# Antibody Fv variants against a bacterial Trm112 family protein

The target was a Trm112 family protein from bacteria: MPTVAPDLVEILICPETKQPVRLMNAAELSRLNERIRGGALRNRGGGEVKQELAEALVREDGRVAYPVDDGIPVMLVEESIELG

The starting antibody Fv, numbered sequentially along each chain, was: VH: QVQLVQSGAEVKKPGASVKVSCKASGYTFTTHDIHWVRQAPGQGLEWMGWISGTGAVANYAQKVQGRVTMTADTSTSTAYMDLRSLRSDDTAVYYCARLGDDGSLDVWGQGTTVTVSS VL: DIVMTQTPLSLSVTPGQPASISCKSSQSLTSSLGTSYPYWYLQKPGQPPQLLIYEASNRASGVPDRFSGSGSGTDFTLKISRVEAEDVGIYYCMQSYTLRLTFGQGTKVEIK

A model of the two together, with the target as the first chain:
């Protein structure tokens, strides 16, 4: 299964705030996937988030996550998920 | 009581495959990921990867990428680790462990000894 | 992957005396929000590992208070204030700062 390159993650920034992002750790990802499994989770564009994630990126302030799809970061504000 | 119970010991020849089971009880299986960790004789612990409790997503250690498949069966609350193309250096005790909310491996199975010899 | 380096690899301790184990990581395990992601395990002879300390300094349920964890960044320590016979085994540090968990090499603790 493809995974995102660590060197790429080091240079990625949030397109909204320009903050750096990092890969979610195991506990963070497990908790996000729990919300996805619970249903009714919508991304910031209003789309329903139905599929659990094998990887995700979290913004430095901890407030927003960006999905990673088959090793490809989806750095679009409308695809991002608020973490609270 | 949260418990993980693994299948019994296996003896295999190089080139074969092994599938180890890990049956969970005492919690809602789908709420926690299952990690697999192995330990070669006299050696330390080596992380192999994880499978979500629903079976929907997995992530594997680079060393075993391409040779391992981790699955979960929610109807039986059982995780599986299938390791293919076995080599003598795959001889180890294989553990399953549950990922806790705090990021720890908080509950471990009893271990499954896999011996690979010609 | 994050390398976890334990020192010493072996300790021989007189009962009732303190013991200290160091774990150093190849990169910081402390997030920008201040949470640290090292964990300590004890593997007693013939048993699977058991959790002692989570998130650097918190004792797991049922773990005696003679065990304590400390540290931040790249440097973490497990201390046993008074080693007892039941504490014999191999101690591992682990990180879950990333999705790809890694362990230290282990520290064997014995009673002399």
């Amino acid at each position: 299964m493809p995974t995102v390159a660590p060197d790429l993650v080091e240079i990625l920034i949030c397109p909204e705030t320009k903050q750096p992002v990092r890969l979610m750790n195991a506990a963070e990802l497990s908790r996000l996937n729990e919300r996805i499994r619970g249903g009714a989770l919508r991304n910031r564009g209003g789309g329903e988030v139905k599929q659990e994630l094998a990887e995700a990126l979290v913004r430095e302030d901890g407030r927003v996550a960006y999905p990673v799809d088959d090793g490809i970061p989806v750095m679009l504000v409308e695809e991002s998920i608020e973490l609270g | 009581q949260v418990q993980l119970v693994q299948s019994g010991a296996e003896v295999k020849k190089p080139g074969a495959s092994v599938k180890v089971s890990c049956k969970a009880s005492g919690y809602t299986f789908t709420t926690h990921d299952i990690h697999w960790v192995r330990q070669a004789p006299g050696q330390g612990l080596e992380w192999m990867g994880w499978i979500s409790g629903t079976g929907a997503v997995a992530n594997y250690a680079q060393k075993v990428q391409g040779r391992v498949t981790m699955t979960a069966d929610t109807s039986t609350s059982t995780a599986y680790m299938d390791l293919r193309s076995l080599r003598s250096d795959d001889t180890a005790v294989y553990y399953c462990a549950r990922l806790g909310d705090d990021g720890s491996l908080d509950v471990w199975g009893q271990g499954t000894t896999v011996t690979v010899s010609s | 992957d994050i390398v976890m380096t334990q020192t010493p690899l072996s300790l021989s301790v007189t009962p009732g005396q303190p013991a200290s184990i160091s774990c150093k990581s190849s990169q910081s395990l402390t997030s920008s929000l201040g949470t640290s992601y090292p964990y300590w395990y004890l593997q007693k002879p013939g048993q699977p590992p058991q959790l002692l300390i989570y998130e650097a300094s918190n004792r797991a349920s049922g773990v005696p208070d003679r065990f304590s964890g400390s540290g931040s960044g790249t440097d973490f320590t497990l201390k046993i204030s008074r080693v007892e016979a039941e504490d014999v085994g191999i101690y591992y540090c682990m990180q879950s700062y990333t999705l790809r968990l890694t362990f230290g090499q282990g520290t064997k603790v014995e009673i002399k």

All the structures and binding outcomes that follow came from a model, and none was measured.

## Heavy D33E / light Y37M

The first design paired heavy D33E in CDR-H1 with light Y37M in CDR-L1, and predicted affinity fell sharply. Heavy D33 had only grazed target S30, while light Y37 had rested against target N25. One edit lengthened an acid and the other removed an aromatic ring, but the variant could not be placed reliably, and their effects could not be separated. The start remained the working design.

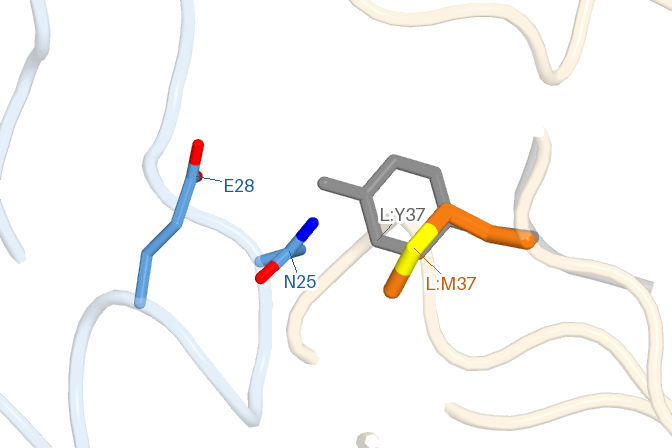
Light Y37M is overlaid on the earlier pose near target N25 and E28, with the old side chain gray, the new one orange and target residues blue. Dashes in these pictures mark polar contacts in a single prediction; the text goes by what most predictions agree on, which may be fewer bonds.

## Heavy D33N

Heavy D33N, made alone, also brought a steep fall in predicted affinity. Asparagine keeps roughly the shape of aspartate without its charge, so the charge may have mattered. The faint contact with target S30 hardly explained so large a loss, and no dependable pose emerged.

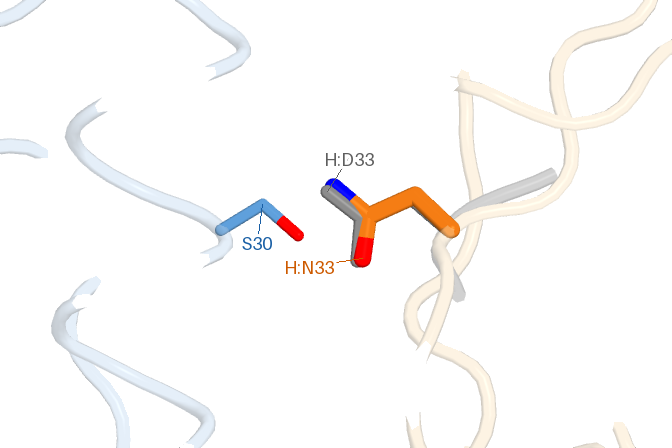
Heavy D33N is shown beside target S30.

## Heavy G103D

With heavy G103D in CDR-H3, predicted affinity fell a long way. The glycine had just brushed A27 on a target helix. The new pose was uncertain, but a charged side chain may have found no room there, or the loop may have needed glycine's flexibility.

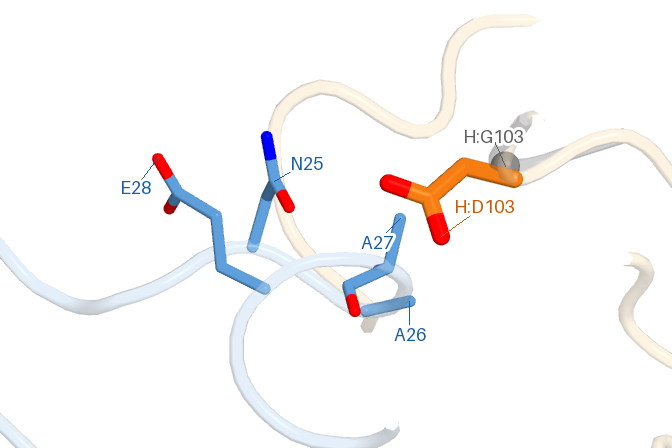
Heavy G103D is overlaid on the earlier pose beside target N25 through E28.

## Light S96F

Light S96F, in CDR-L3, lowered predicted affinity. The serine had lain just within reach of target N25 and A26. A phenyl ring was perhaps too bulky for that spot, although there was no trustworthy pose to confirm it.

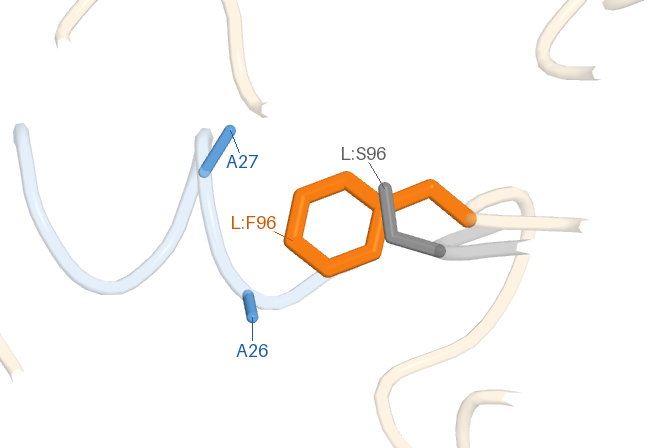
Light S96F is shown with target A26 and A27.

## Heavy S52D

Heavy S52D in CDR-H2 left predicted affinity about level. Where serine had skimmed target E52, aspartate lay against target K50 and formed a salt bridge with it, with the antibody in a different pose. Pairing opposite charges brought no net benefit, and the start was still the working design.

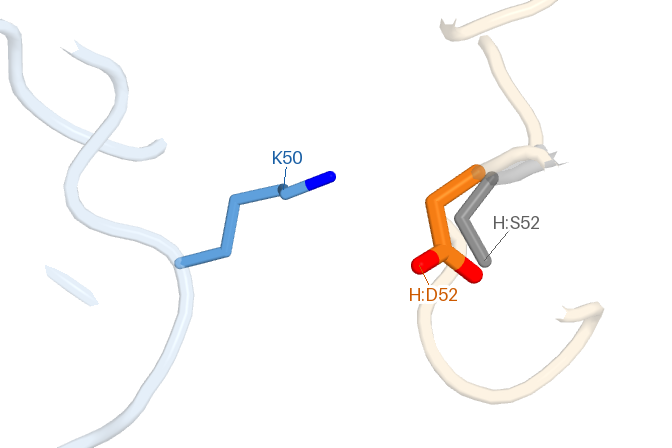
Heavy S52D is shown with target K50, the old binder overlaid on the new pose.

## Light S31I

Predicted affinity rose with light S31I in CDR-L1. Serine had scarcely reached R22, on a target strand, whereas isoleucine packed against it. Arginine has a long hydrocarbon stem that can suit a nonpolar neighbour, which may have helped here. The gain came although heavy V57 lost contact with target L53 and light S32 lost its hydrogen bond to the backbone of target E60. This became the working design.

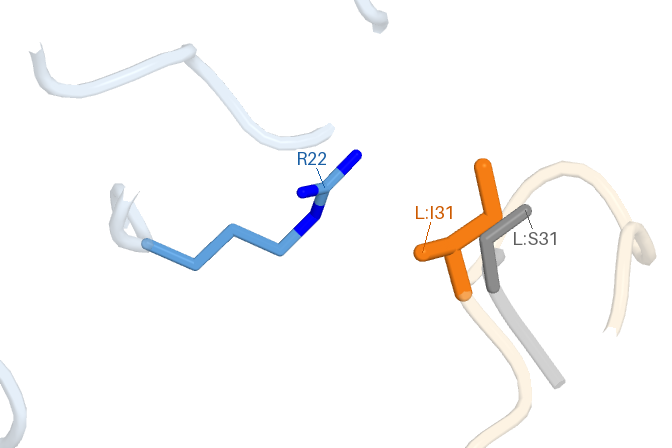
Light S31I is shown beside target R22.

## Heavy L99I / light I31V

The next design combined heavy L99I in CDR-H3 with light I31V, and predicted affinity fell. Both positions kept their partners, target A26 and R22 respectively. Heavy S52 even gained a hydrogen bond to target E52, and heavy V57 regained target L53. The contacts therefore did not explain the loss, and neither edit was kept.

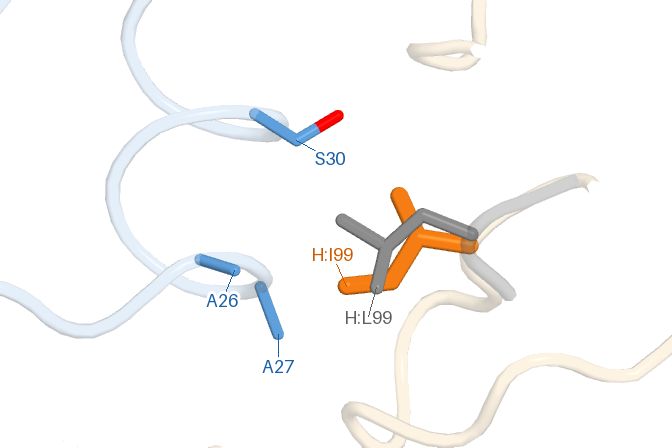
Heavy L99I is shown with target A26, A27 and S30.

## Heavy L99F

Heavy L99F on its own sent predicted affinity far down. Leucine had sat against target A26, and phenylalanine spread over A27 and S30 as well. Elsewhere, light S32 recovered its bond to the target E60 backbone, while light L99 lost contact with target N25. The ring touched more of the helix but perhaps fitted it less well, and leucine stayed.

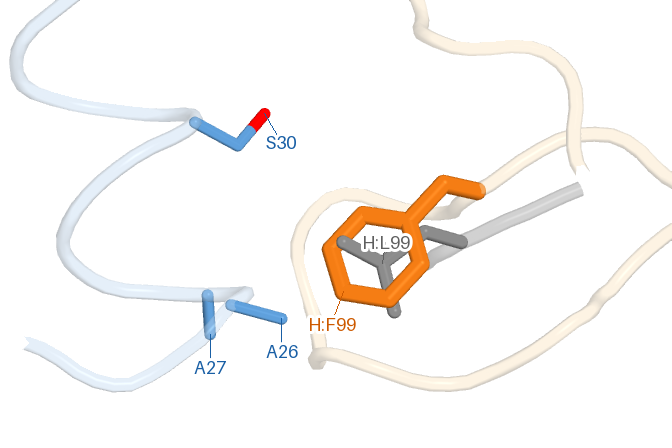
Heavy L99F is shown against target A26, A27 and S30.

## Heavy G53P

Heavy G53P in CDR-H2 raised predicted affinity sharply. Glycine had made no lasting contact, while proline settled against R37 on the target helix. Nearby, heavy T31 met target E34, heavy S52 hydrogen-bonded to target E52, and heavy V57 regained target L53, although heavy T54 stopped packing against target E52. Proline restricts the backbone, so it may have held the loop in a useful shape while adding a contact of its own. It joined light S31I in the working design.

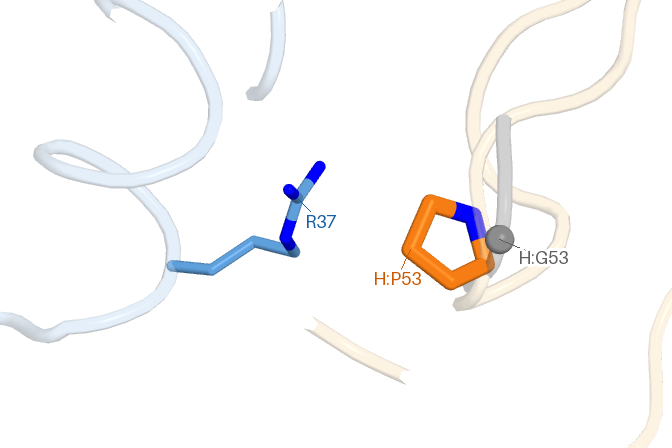
Heavy G53P is shown beside target R37.

## Light S32G

Predicted affinity fell with light S32G in CDR-L1. In the working design, the serine lay against target E60 and hydrogen-bonded to it. Glycine made no stable contact, and light Y37 also lost its packing against target N25. Those losses plausibly accounted for the drop, and serine was retained.

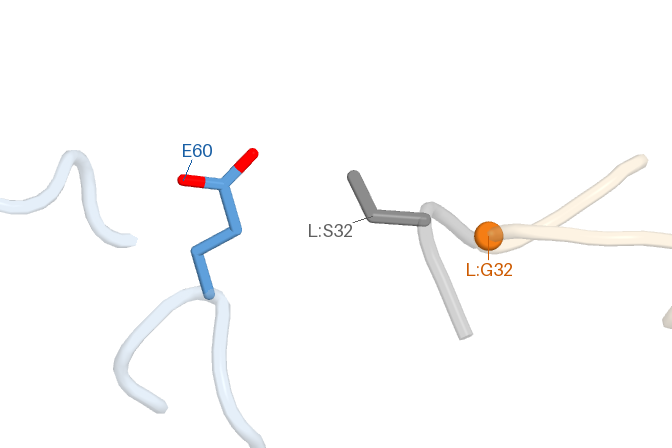
Light S32G is shown with target E60.

## Heavy D33I / light I31L

Together, heavy D33I and light I31L produced a large fall in predicted affinity. The aspartate had lightly touched target S30 and R37, and the isoleucine had leaned on target R22. The variant had no reliable pose. Losing the acid was the natural suspect, given heavy D33N, but this design could not apportion the damage.

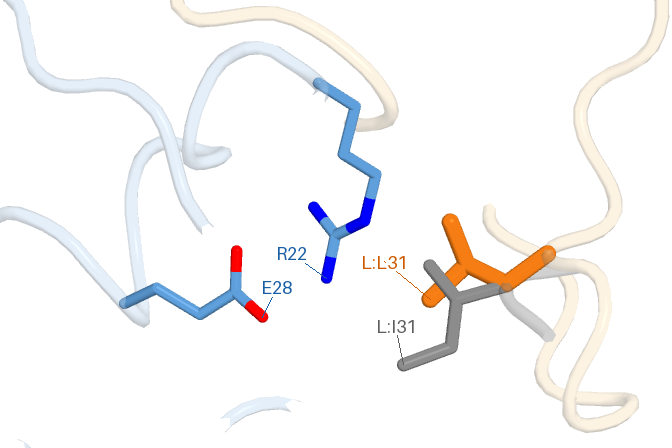
Light I31L is shown with target R22 and E28.

## Heavy T54Q/L99Y

Predicted affinity fell steeply with heavy T54Q/L99Y. In CDR-H2, heavy T54 had packed against target R37 and hydrogen-bonded to target E52, while heavy L99 had met target A26. Both replacements were larger, and the model could not settle on a pose. Tyrosine may have shared phenylalanine's difficulty, though the glutamine could also have contributed. Neither was carried forward.

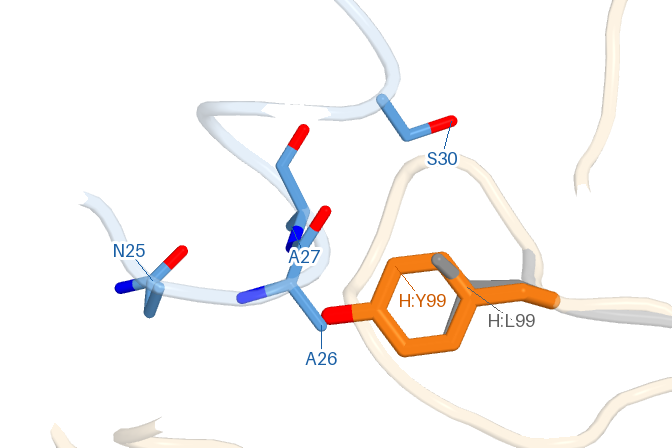
Heavy L99Y is overlaid on the earlier pose near target N25, A26, A27 and S30.

## Heavy A58W / light L99A

When heavy A58W in CDR-H2 was combined with light L99A in CDR-L3, predicted affinity rose. Heavy A58 had had no regular partner, but tryptophan's broad ring reached target M1. Light L99 had pressed against target N25, A26, L29 and E55, whereas alanine only brushed M24, N25, A26 and L29.

Heavy W50 also gained contact with target A54, and heavy N59 formed a hydrogen bond to that residue's backbone. Adding bulk on one chain and trimming it on the other may have let CDR-H2 sit closer. Neither edit was tested alone, and both entered the working design.

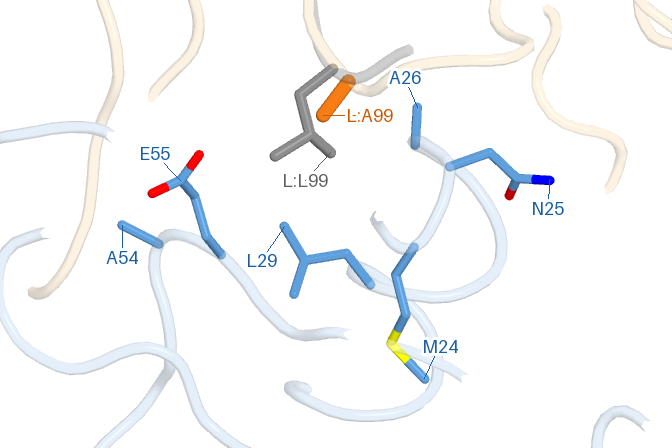
Light L99A is shown among target M24, N25, A26, L29, A54 and E55.

## Heavy N59V

Heavy N59V in CDR-H2 made little difference to predicted affinity. Valine, lacking an amide, lost the hydrogen bond to the backbone of target A54 and only grazed that residue. Meanwhile, light S96 gained a backbone-to-backbone bond with target A26. Perhaps one bond offset the other, or neither counted for much. Asparagine stayed.

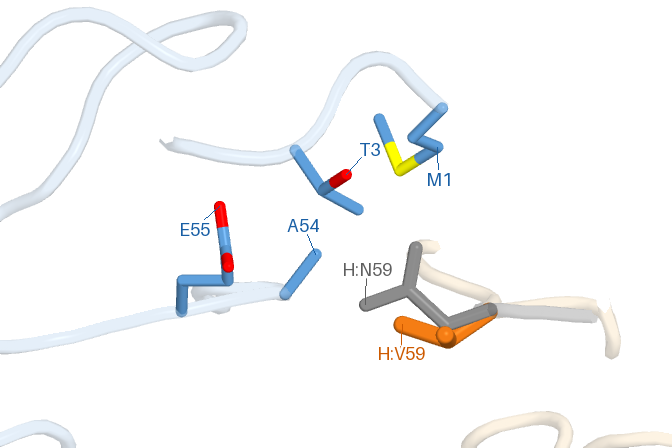
Heavy N59V is shown with target M1, T3, A54 and E55.

## Light I31T

Predicted affinity held steady with light I31T. Threonine kept only a glancing contact with target R22, and light S32 moved its hydrogen bond to the backbone of target E60. Close packing against the arginine thus seemed dispensable by this stage. Threonine branches next to the backbone as isoleucine does, which may have been enough. The working design kept isoleucine.

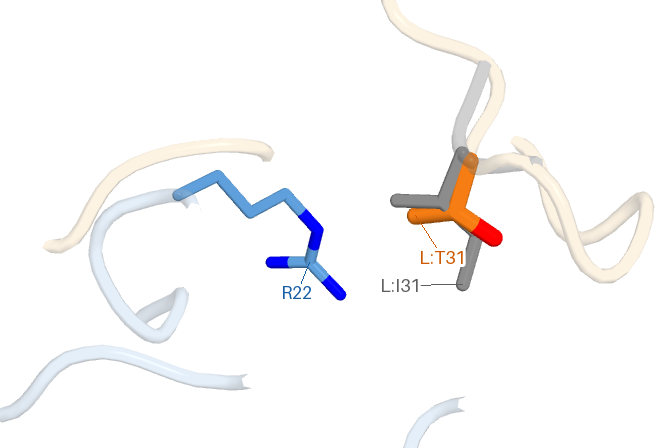
Light I31T is shown beside target R22.

## Light L33D

After light L33D in CDR-L1, predicted affinity was essentially unchanged. Leucine had skirted the target loop at E60, D61 and G62, and aspartate made no persistent contact. Light S32 stopped packing against target E60 and bonded to its backbone instead. Light position 33 was probably too peripheral to matter much, and the edit was not kept.

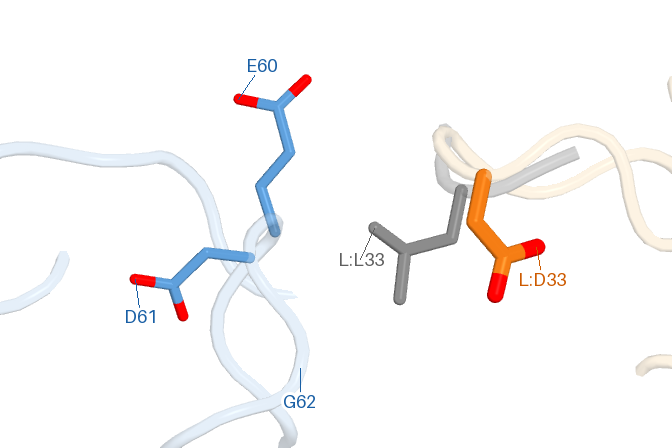
Light L33D is shown near target E60, D61 and G62.

## Light S32D

Light S32D left predicted affinity about where it was. Aspartate lost serine's hydrogen bond and put a negative charge close to target E60, yet still lay against it. Like charges usually repel, so this tolerance, set beside the fall with glycine, suggested that having a side chain there mattered more than the bond. Serine remained.

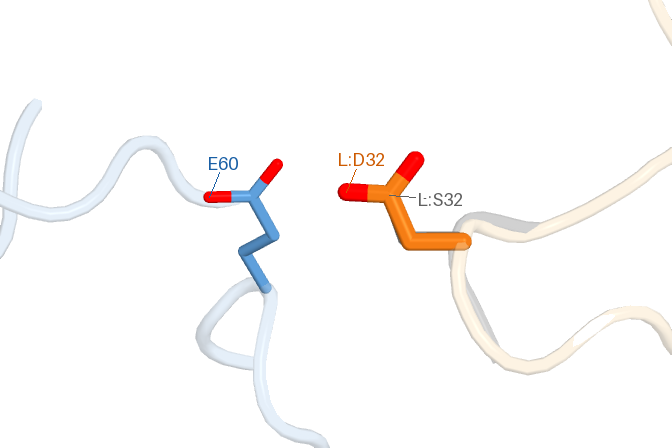
Light S32D is shown beside target E60.

## Heavy G53P/A58W with light S31I/L99A

The best design overall carried heavy G53P/A58W and light S31I/L99A. Its predicted affinity stood far above that of the start, and its interface was modelled with confidence.

Its sequence was: VH: QVQLVQSGAEVKKPGASVKVSCKASGYTFTTHDIHWVRQAPGQGLEWMGWISPTGAVWNYAQKVQGRVTMTADTSTSTAYMDLRSLRSDDTAVYYCARLGDDGSLDVWGQGTTVTVSS VL: DIVMTQTPLSLSVTPGQPASISCKSSQSLTISLGTSYPYWYLQKPGQPPQLLIYEASNRASGVPDRFSGSGSGTDFTLKISRVEAEDVGIYYCMQSYTARLTFGQGTKVEIK

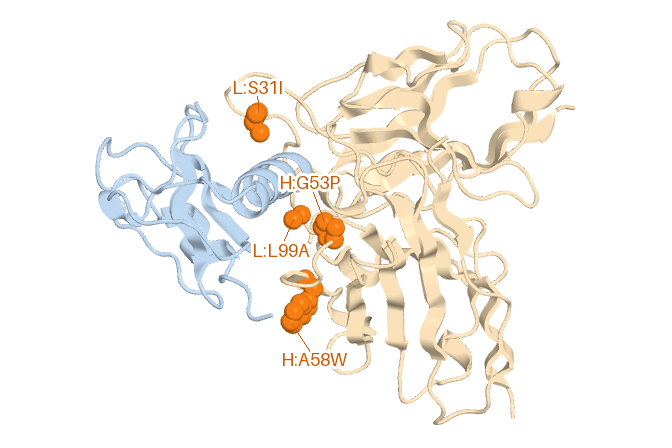
The final complex is shown with the target pale blue, the binder pale orange and side chains changed from the start as orange spheres.

CDR-H2 carried much of the modelled interface. Heavy P53 and T54 lay against target R37, the hydroxyls of heavy S52 and T54 bonded to target E52, and heavy W50, A56 and V57 together covered target L29 and E52 through A54. Heavy T30, T31, L99 and D101 met the target helix at R37, E34, A26 and R31 respectively. Light I31, S32 and Y37 held target R22, E60 and N25.

The predictions most clearly favored proline at heavy 53. They also favored tryptophan at heavy 58 paired with alanine at light 99, isoleucine or threonine at light 31, and a small polar side chain rather than glycine at light 32. Heavy 59 and light 33 each tolerated the one replacement tried.

Beside the target helix, the predictions favored keeping aspartate at heavy 33, leucine at heavy 99, glycine at heavy 103 and serine at light 96. The changes to avoid were removing the acid at heavy 33, adding one at heavy 103, and placing an aromatic ring at light 96 or heavy 99, even when that ring touched more of the target.